The binder covered a patch of strands and loops on a putative beta-lactamase-inhibitor-like PepSY-like domain-containing protein, where aromatic side chains lay among small polar residues and several lysines.

Target sequence: MDILSSNNLPQKARNFIETYFSNYYLFKVTFNSSYSAVFKGGSSINFNTKGEWTSIIGNGNEIPFNIVEKLAEDNLIEKEIIKTIKDKYTSFNIYRIIKRKNKYEIEINNNIIIIDIEGNILKIKNV

Starting antibody Fv: VH: QVQLVQSGAEVKKPGASVKVSCKAFGYTFTDYGIHWVRQAPGQGLEWVGWIFPDIGFTNYAQKFQGRVTMTRDTSISTAYMELSRLRSDDTAVYYCARDSGGEGDLDIWGQGTMVTVSS VL: DIQMTQSPSSVSASVGDRVTIACRASESIDIQVNWYQQRPGKAPQLLIYATDDLQSGVPSRFSGSGSGTDFTLTINSLQPEDFATYYCQQFYDGTMTFGGGTKLEIK

The two are predicted to dock like this:
Amino acid sequence: MDILSSNNLPQKARNFIETYFSNYYLFKVTFNSSYSAVFKGGSSINFNTKGEWTSIIGNGNEIPFNIVEKLAEDNLIEKEIIKTIKDKYTSFNIYRIIKRKNKYEIEINNNIIIIDIEGNILKIKNV
Amino acid sequence: QVQLVQSGAEVKKPGASVKVSCKAFGYTFTDYGIHWVRQAPGQGLEWVGWIFPDIGFTNYAQKFQGRVTMTRDTSISTAYMELSRLRSDDTAVYYCARDSGGEGDLDIWGQGTMVTVSS
Amino acid sequence: DIQMTQSPSSVSASVGDRVTIACRASESIDIQVNWYQQRPGKAPQLLIYATDDLQSGVPSRFSGSGSGTDFTLTINSLQPEDFATYYCQQFYDGTMTFGGGTKLEIK
């Protein structure tokens, strides 16, 4: 694992942080096989080697839902997922989002849901 | 079209070194890691190590630490693997392969380079 | 390093059969297993990544499953082109290892 300066992040990853996480203080960047941006307070974002986001980790902190909604508006997460979350939950906190090719793993309240890109919940597990 | 093209076959004596090249076509070279995987005749696949060209990060299998060096020249989209102090059990086909995102899914493979080490 | 133990080392089957190949990791690797097909004299080709995601262009008769330490590749309704050697692979925590391979032969 290498600790890098922030300018070693791909431009796409830097733009993502500036756009959606502008109020967060970037504490460090690490690399082991892909990039991890760690913020003061413990939240982090992982990016693939192309600089595309792959996970957003609250690490005990809530991921503000307005950020998730903005990601959906910009087609960085499927809108169907947002719809399913709003339809299923009257009140919720999101703590972790892991993006895969055809599905997401989302920690929401006390559960982990596996949800496909069409918005179908495939599995629910307790944290 | 996306492809990896490797340098030609090599015949070496024990104690020599070999340097194999892997030239990338059809994609942004610095966006993807390059792994080196070898296969001795009639045997399975064995990971040698990888390089991420953008920052020059390398990691090698423990077996090859001290004998292998992986480098790249981003101006010509080419990765290199150099293996030194060759011995007969280094005889293998050496493949380069592209890592699609840093998770080890090797989606594009070179054609392979036969390295023969014989006295 | 994480070892990948693949079984069986070979299997004999007929066109139309269903075949299952197993792979066990020496420690938990979550869902980070990939599968490759290698025809004689050719480079390996990625079939499945992240346990169960099919690579583009791979027929749906291939499927993967598992988590933690135990993983499987299943080929339903074997076709003549499926007779090859199959490898599982992990790249958990920055080092890569492959299973020993399973040679699938025509009966």
């Amino acid at each position: 694992m290498d600790i890098l300066s922030s300018n070693n992040l791909p431009q796409k990853a830097r733009n993502f942080i500036e756009t959606y996480f502008s109020n967060y203080y970037l504490f460090k960047v690490t690399f082991n096989s892909s990039y991890s941006a760690v913020f003061k307070g413990g939240s982090s974002i992982n990016f693939n080697t192309k600089g595309e986001w792959t996970s957003i980790i609250g690490n005990g902190n809530e991921i503000p839902f307005n950020i998730v909604e903005k990601l959906a508006e910009d087609n960085l997460i499927e809108k169907e997922i947002i719809k399913t979350i709003k339809d299923k939950y009257t009140s919720f906190n999101i703590y972790r989002i892991i993006k895969r090719k055809n599905k997401y793993e989302i920690e929401i309240n006390n559960n982990i849901i596996i949800i496909d890109i069409e918005g179908n919940i495939l599995k629910i597990k307790n944290v | 079209q996306v492809q990896l093209v490797q340098s030609g076959a090599e015949v070496k004596k024990p104690g020599a070194s070999v340097k194999v090249s892997c030239k990338a076509f059809g994609y942004t070279f610095t966006d993807y890691g390059i792994h080196w995987v070898r296969q001795a005749p009639g045997q399975g696949l064995e990971w040698v190590g990888w390089i991420f060209p953008d920052i020059g990060f390398t990691n090698y299998a423990q077996k090859f630490q001290g004998r292998v060096t992986m480098t790249r020249d981003t101006s010509i989209s080419t990765a290199y693997m150099e293996l030194s102090r060759l011995r007969s059990d280094d005889t293998a086909v050496y493949y380069c392969a592209r890592d699609s995102g840093g998770e080890g899914d090797l989606d594009i493979w070179g054609q392979g380079t036969m390295v023969t080490v014989s006295s | 390093d994480i070892q990948m133990t693949q079984s069986p080392s070979s299997v004999s089957a007929s066109v139309g059969d269903r075949v299952t190949i197993a792979c066990r990791a020496s420690e938990s690797i979550d869902i980070q297993v990939n599968w490759y097909q290698q025809r004689p004299g050719k480079a390996p080709q990625l079939l499945i990544y992240a346990t169960d995601d099919l690579q583009s262009g791979v027929p749906s008769r291939f499927s993967g499953s598992g988590s933690g330490t135990d993983f499987t590749l299943t080929i339903n309704s074997l076709q003549p082109e499926d007779f090859a050697t199959y490898y599982c692979q992990q790249f958990y925590d920055g080092t890569m290892t492959f299973g020993g391979g399973t040679k699938l032969e025509i009966k």

Every verdict on binding here was computed from predicted structures, and nothing was measured. Binder residues carry HC or LC for the heavy or light chain, and unprefixed residues belong to the target. Numbering is sequential along each chain.

At the start, HC W50, F52, I55 and F57, all in CDR-H2, surrounded target F31. CDR-H1 lay against T49 and K50, CDR-H3 made backbone hydrogen bonds to S33 and T49, and the LC reached S33, R100, K101 and K103. Each step was built on and compared with the incumbent, the best design so far.

Step 1 combined F to Y at HC position 52 with F to L at LC position 91, in CDR-L3. As a result, predicted affinity decreased sharply. HC F52 had rested against F31, Y35 and T49, and LC F91 against S33. The variant could not be placed reliably, so its contacts were unknown, and neither mutation could be blamed alone.

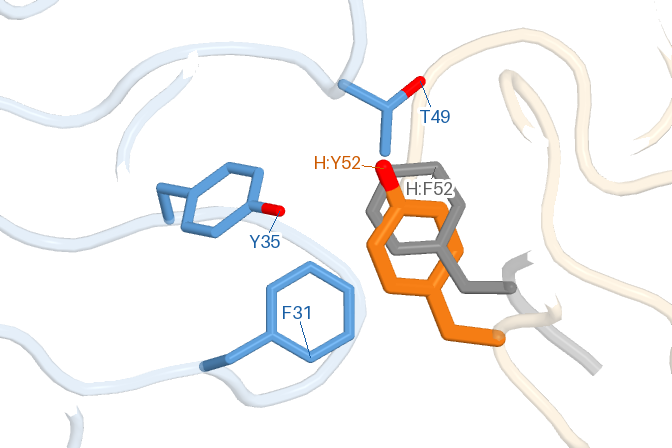
F to Y at HC position 52, with the old side chain gray, the new one orange, and target F31, Y35 and T49 blue. Here and below, any dashes link polar atoms that lie close in one sampled model; only those that persist from model to model count as bonds in the text.

Step 2 put D to K at HC position 54, in CDR-H2; modelled affinity increased, and the variant became the incumbent. The aspartate had grazed Y35, while the lysine brushed P10, Y35 and T49. Such faint contacts did not explain why reversing the charge helped.

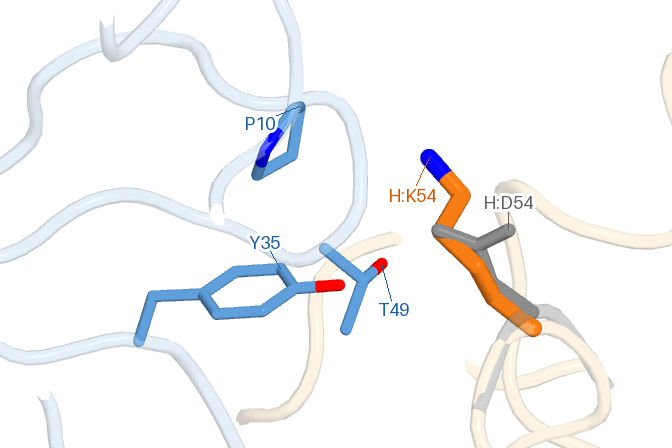
D to K at HC position 54, near target P10, Y35 and T49.

For step 3, G to D at HC position 102 in CDR-H3, the model expected binding to fall steeply. A backbone hydrogen bond to S33 gave way to a hydrogen bond and packing with S34, and HC D105 gained a salt bridge to K101. The new polar contacts apparently could not replace the backbone fit that glycine allowed.

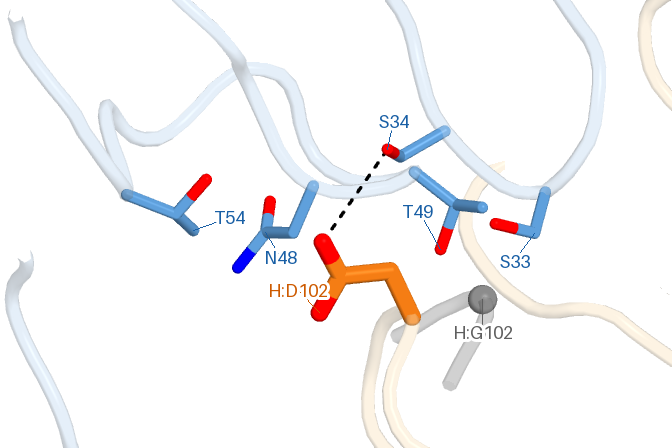
G to D at HC position 102, with target S33, S34, N48, T49 and T54.

Step 4, F to S at HC position 52 with I to L at HC position 55, amounted to a large predicted downgrade. Both original side chains had leaned on F31, and no trustworthy pose emerged for the variant. Loss of the aromatic ring was a plausible cause, though this step did not isolate it.

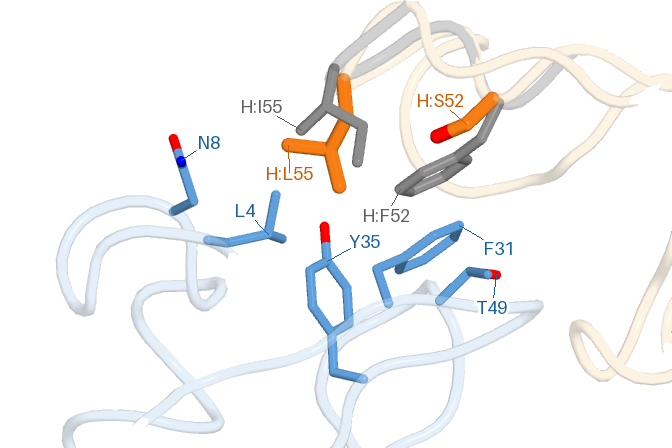
F to S at HC position 52 and I to L at HC position 55, laid onto the earlier pose beside target L4, N8, F31, Y35 and T49.

In step 5, G to L at HC position 33 in CDR-H1 made the binder superior in predicted binding, and the mutation was kept. Glycine had made no steady contact, whereas leucine reached F31, S33 and T49, probably filling unused space. Elsewhere, HC F57 exchanged N32 for L4, and LC D93 gained a hydrogen bond to N32. HC I55 lost its packing with F31, as did LC I31 with R100.

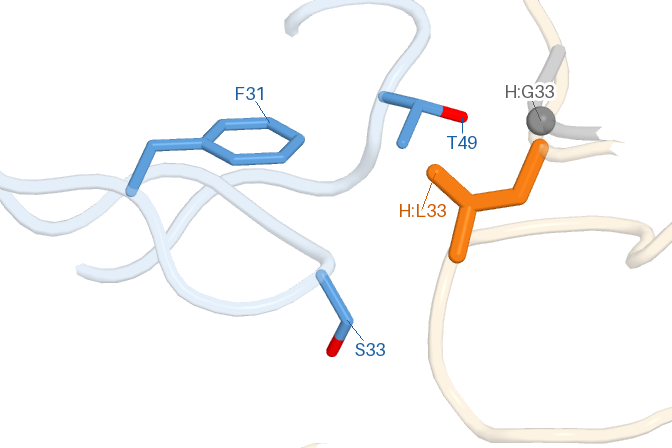
G to L at HC position 33, with target F31, S33 and T49.

As a result of step 6, G to S at HC position 101 in CDR-H3, computed affinity decreased. The glycine backbone had hydrogen-bonded to the backbone of T49, but serine only skimmed N48 and T49. Even a small side chain seemed to hinder that close approach.

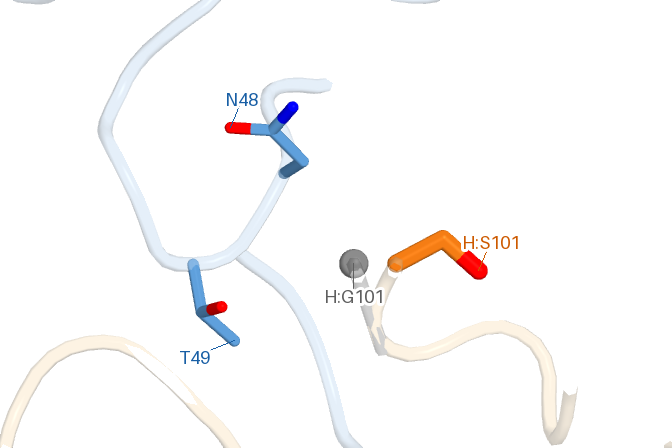
G to S at HC position 101, beside target N48 and T49.

Step 7 introduced D to G at HC position 31, in CDR-H1; predicted affinity dropped below the incumbent's. The backbone hydrogen bond to T49 survived, but packing against K50 vanished, along with the bond between HC G101 and T49. The aspartate may have steadied both binder loops against this part of the target.

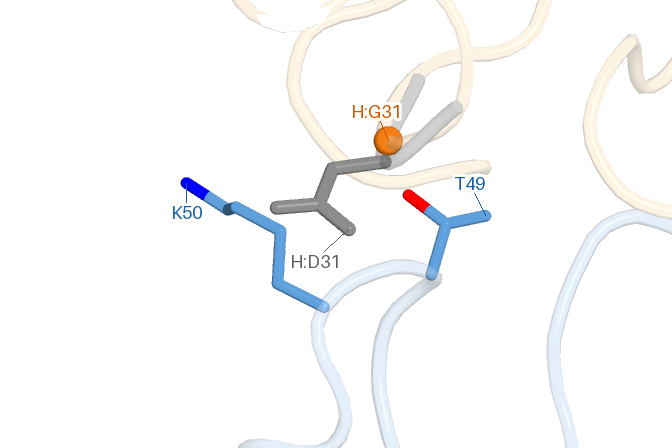
D to G at HC position 31, with target T49 and K50.

For step 8, D to L at LC position 93 in CDR-L3, binding was expected to hold, and the incumbent stayed. Aspartate had hydrogen-bonded to N32, and leucine did so through its backbone, suggesting that the carboxylate was dispensable.

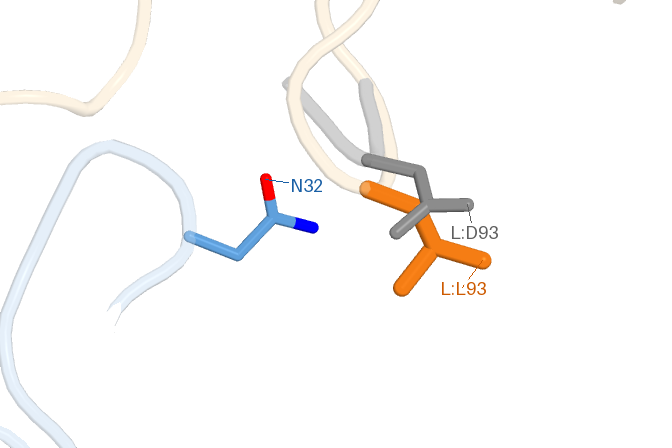
D to L at LC position 93, beside target N32.

Step 9, D to L at HC position 99 in CDR-H3, was a severe downgrade to modelled binding. Neither residue touched the target steadily, yet HC Y32 lost its packing against K50, and HC L33 against F31 and T49. The aspartate presumably supported the shape of the binding site from within the antibody.

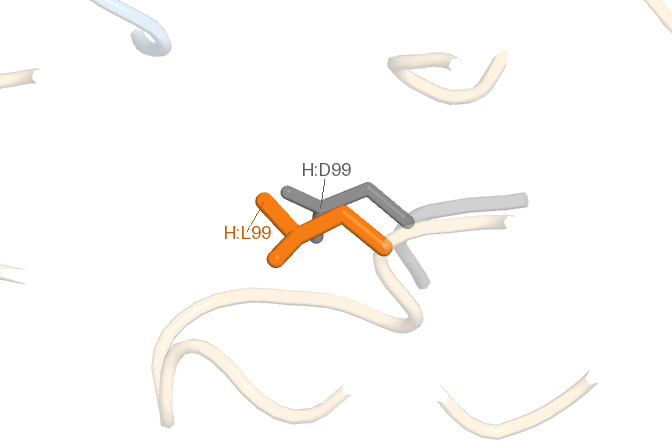
D to L at HC position 99, with no target residue close enough to draw.

In step 10, D to P at LC position 52 in CDR-L2 and F to S at LC position 91 left the binder inferior in predicted binding. A salt bridge to K103 dwindled to a glancing touch from proline, and serine lost the ring's contact with S33. Either loss could have mattered.

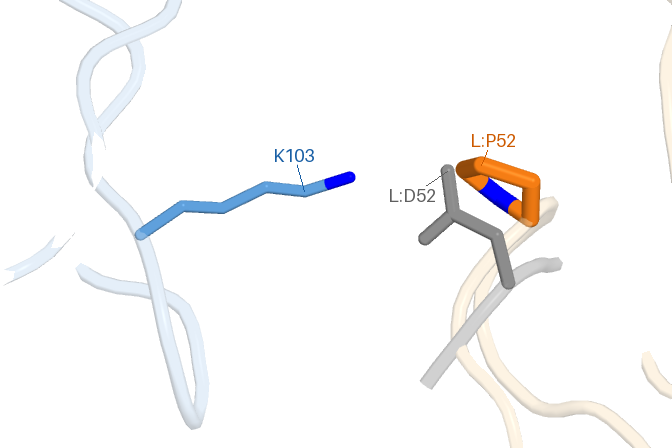
D to P at LC position 52, beside target K103.

With step 11, S to D at HC position 100 in CDR-H3, computed affinity held, and the mutation was not carried forward. A marginal contact with K50 became a salt bridge. The cost of stripping water from the two charges may have offset their attraction.

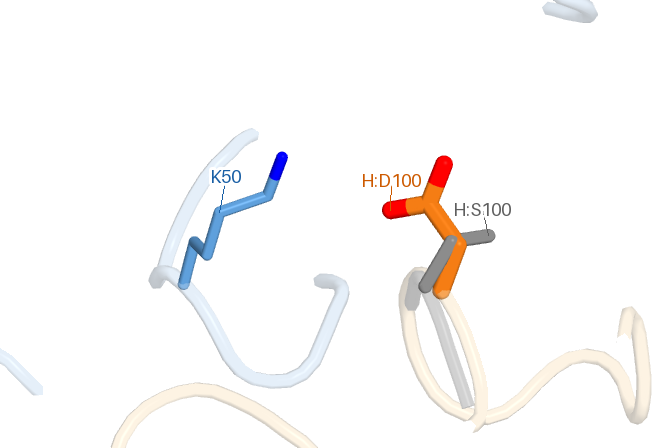
S to D at HC position 100, beside target K50.

Step 12 placed G to T at HC position 101; modelled affinity decreased relative to the incumbent. Like serine, threonine lost the backbone bond to T49 and merely grazed N48 and T49. The matching results suggested a need for glycine's small size or backbone freedom.

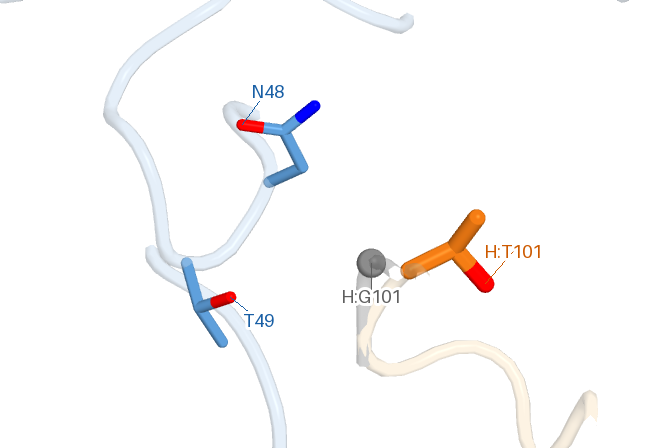
G to T at HC position 101, with target N48 and T49.

For step 13, I to F at HC position 55 with F to L at HC position 57, the model expected binding to rise, and the pair entered the incumbent. Where isoleucine had scarcely reached L4 and Y35, HC F55 settled against both and against N8. HC L57 kept the contacts with D2 and F31 but gave up L4. The larger ring at HC position 55 plausibly covered this patch better, although the two contributions were not separated.

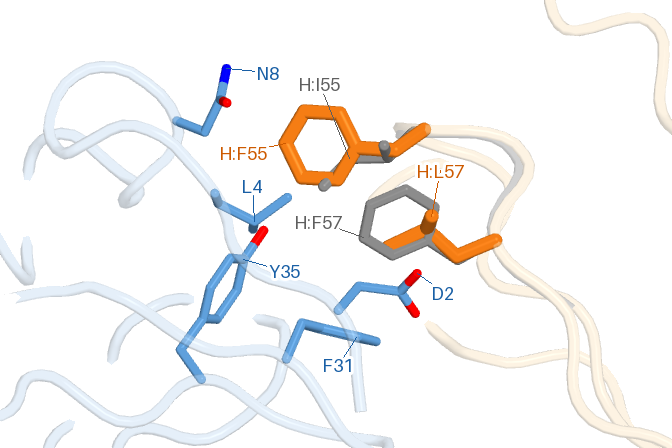
I to F at HC position 55 and F to L at HC position 57, with target D2, L4, N8, F31 and Y35.

Step 14, F to V at HC position 52, counted as a major downgrade to predicted binding. Valine retained F31 but lost Y35 and T49, while HC L33 and HC L57 both came away from F31. The ring appeared to span the patch and organize its neighbors in a way that a shorter hydrophobic side chain could not.

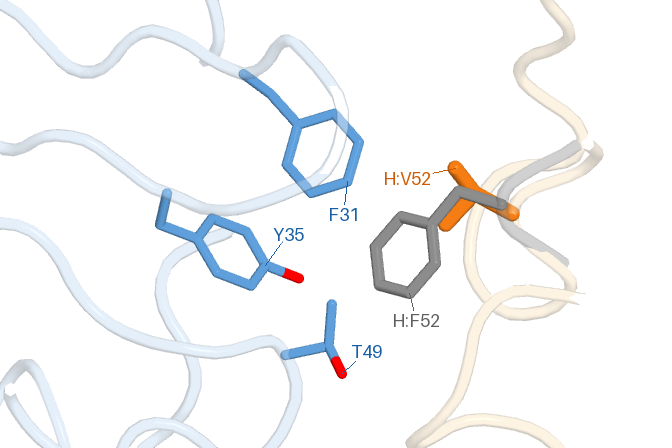
F to V at HC position 52, with target F31, Y35 and T49.

In step 15, F to N at HC position 52 made the binder far inferior in expected binding. Asparagine touched F31 and hydrogen-bonded to Y35, but no longer packed against T49. HC F55 also lost L4, HC L57 lost D2, and HC G101 lost its bond to T49. A hydrogen bond seemed a poor substitute for broad aromatic packing.

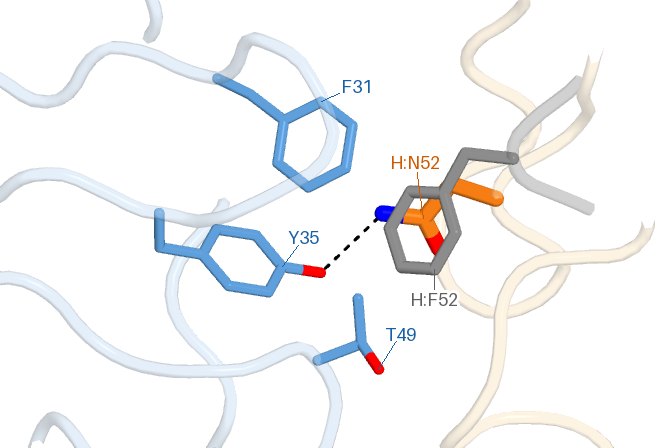
F to N at HC position 52, with target F31, Y35 and T49.

Step 16 paired Y to N at HC position 32, in CDR-H1, with G to M at HC position 102, and predicted affinity decreased as a result. Tyrosine had lain against K50, whereas asparagine only brushed T49 and K50. Methionine met K101 in place of the backbone bond to S33, and the bond from HC G101 to T49 also disappeared. The effect could not be assigned to either mutation alone.

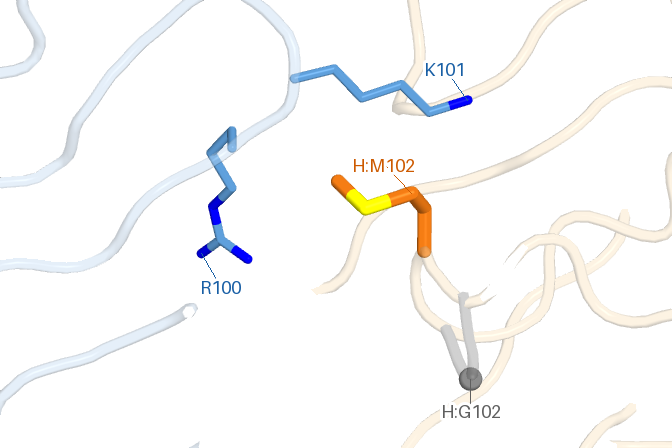
G to M at HC position 102, with the old binder laid onto the new pose near target R100 and K101.

Step 17 brought F to K at HC position 55; computed affinity fell below the incumbent's. Lysine kept contact with N8 and added a hydrogen bond to it, but lost L4 and Y35. Those side chains were probably better served by a flat, nonpolar partner.

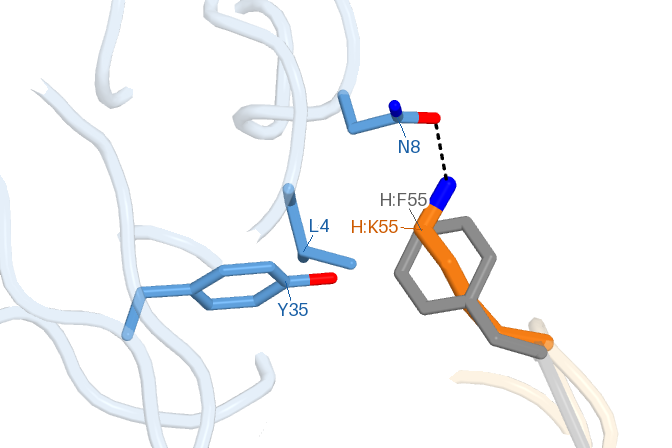
F to K at HC position 55, with target L4, N8 and Y35.

The best design overall was the incumbent from step 13, which had a confidently modelled interface and ranked far above the start in predicted binding. It carried G to L at position 33, D to K at position 54, I to F at position 55 and F to L at position 57, all on the HC.

Final sequence: VH: QVQLVQSGAEVKKPGASVKVSCKAFGYTFTDYLIHWVRQAPGQGLEWVGWIFPKFGLTNYAQKFQGRVTMTRDTSISTAYMELSRLRSDDTAVYYCARDSGGEGDLDIWGQGTMVTVSS VL: DIQMTQSPSSVSASVGDRVTIACRASESIDIQVNWYQQRPGKAPQLLIYATDDLQSGVPSRFSGSGSGTDFTLTINSLQPEDFATYYCQQFYDGTMTFGGGTKLEIK

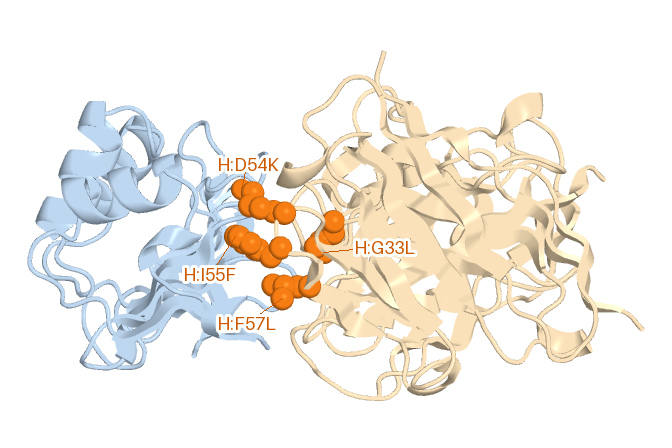
The whole final complex, with the target pale blue, the binder pale orange and side chains that differ from the start as orange spheres.

The predictions favored a hydrophobic cluster over target F31 and Y35: phenylalanine at HC position 52, leucine at HC position 33, and the pairing of HC F55 with HC L57, alongside the untested HC W50. They also favored glycine at HC positions 101 and 102, where the backbone bonded to T49 and S33. Aspartate was preferred at HC position 31, against K50, and at HC position 99, despite its lack of steady target contact. Lysine outranked aspartate at HC position 54 for no clear reason. The aromatic HC Y32 and LC F91, and the acidic LC D52 opposite K103, looked worth keeping, though each was changed only as part of a pair.

The changes to avoid, by these predictions, were a smaller or more polar residue at HC position 52, lysine at HC position 55, and added side chains at HC positions 101 and 102. LC position 93 and HC position 100 tolerated the mutations tried, but a new salt bridge or hydrogen bond did not in itself raise predicted affinity.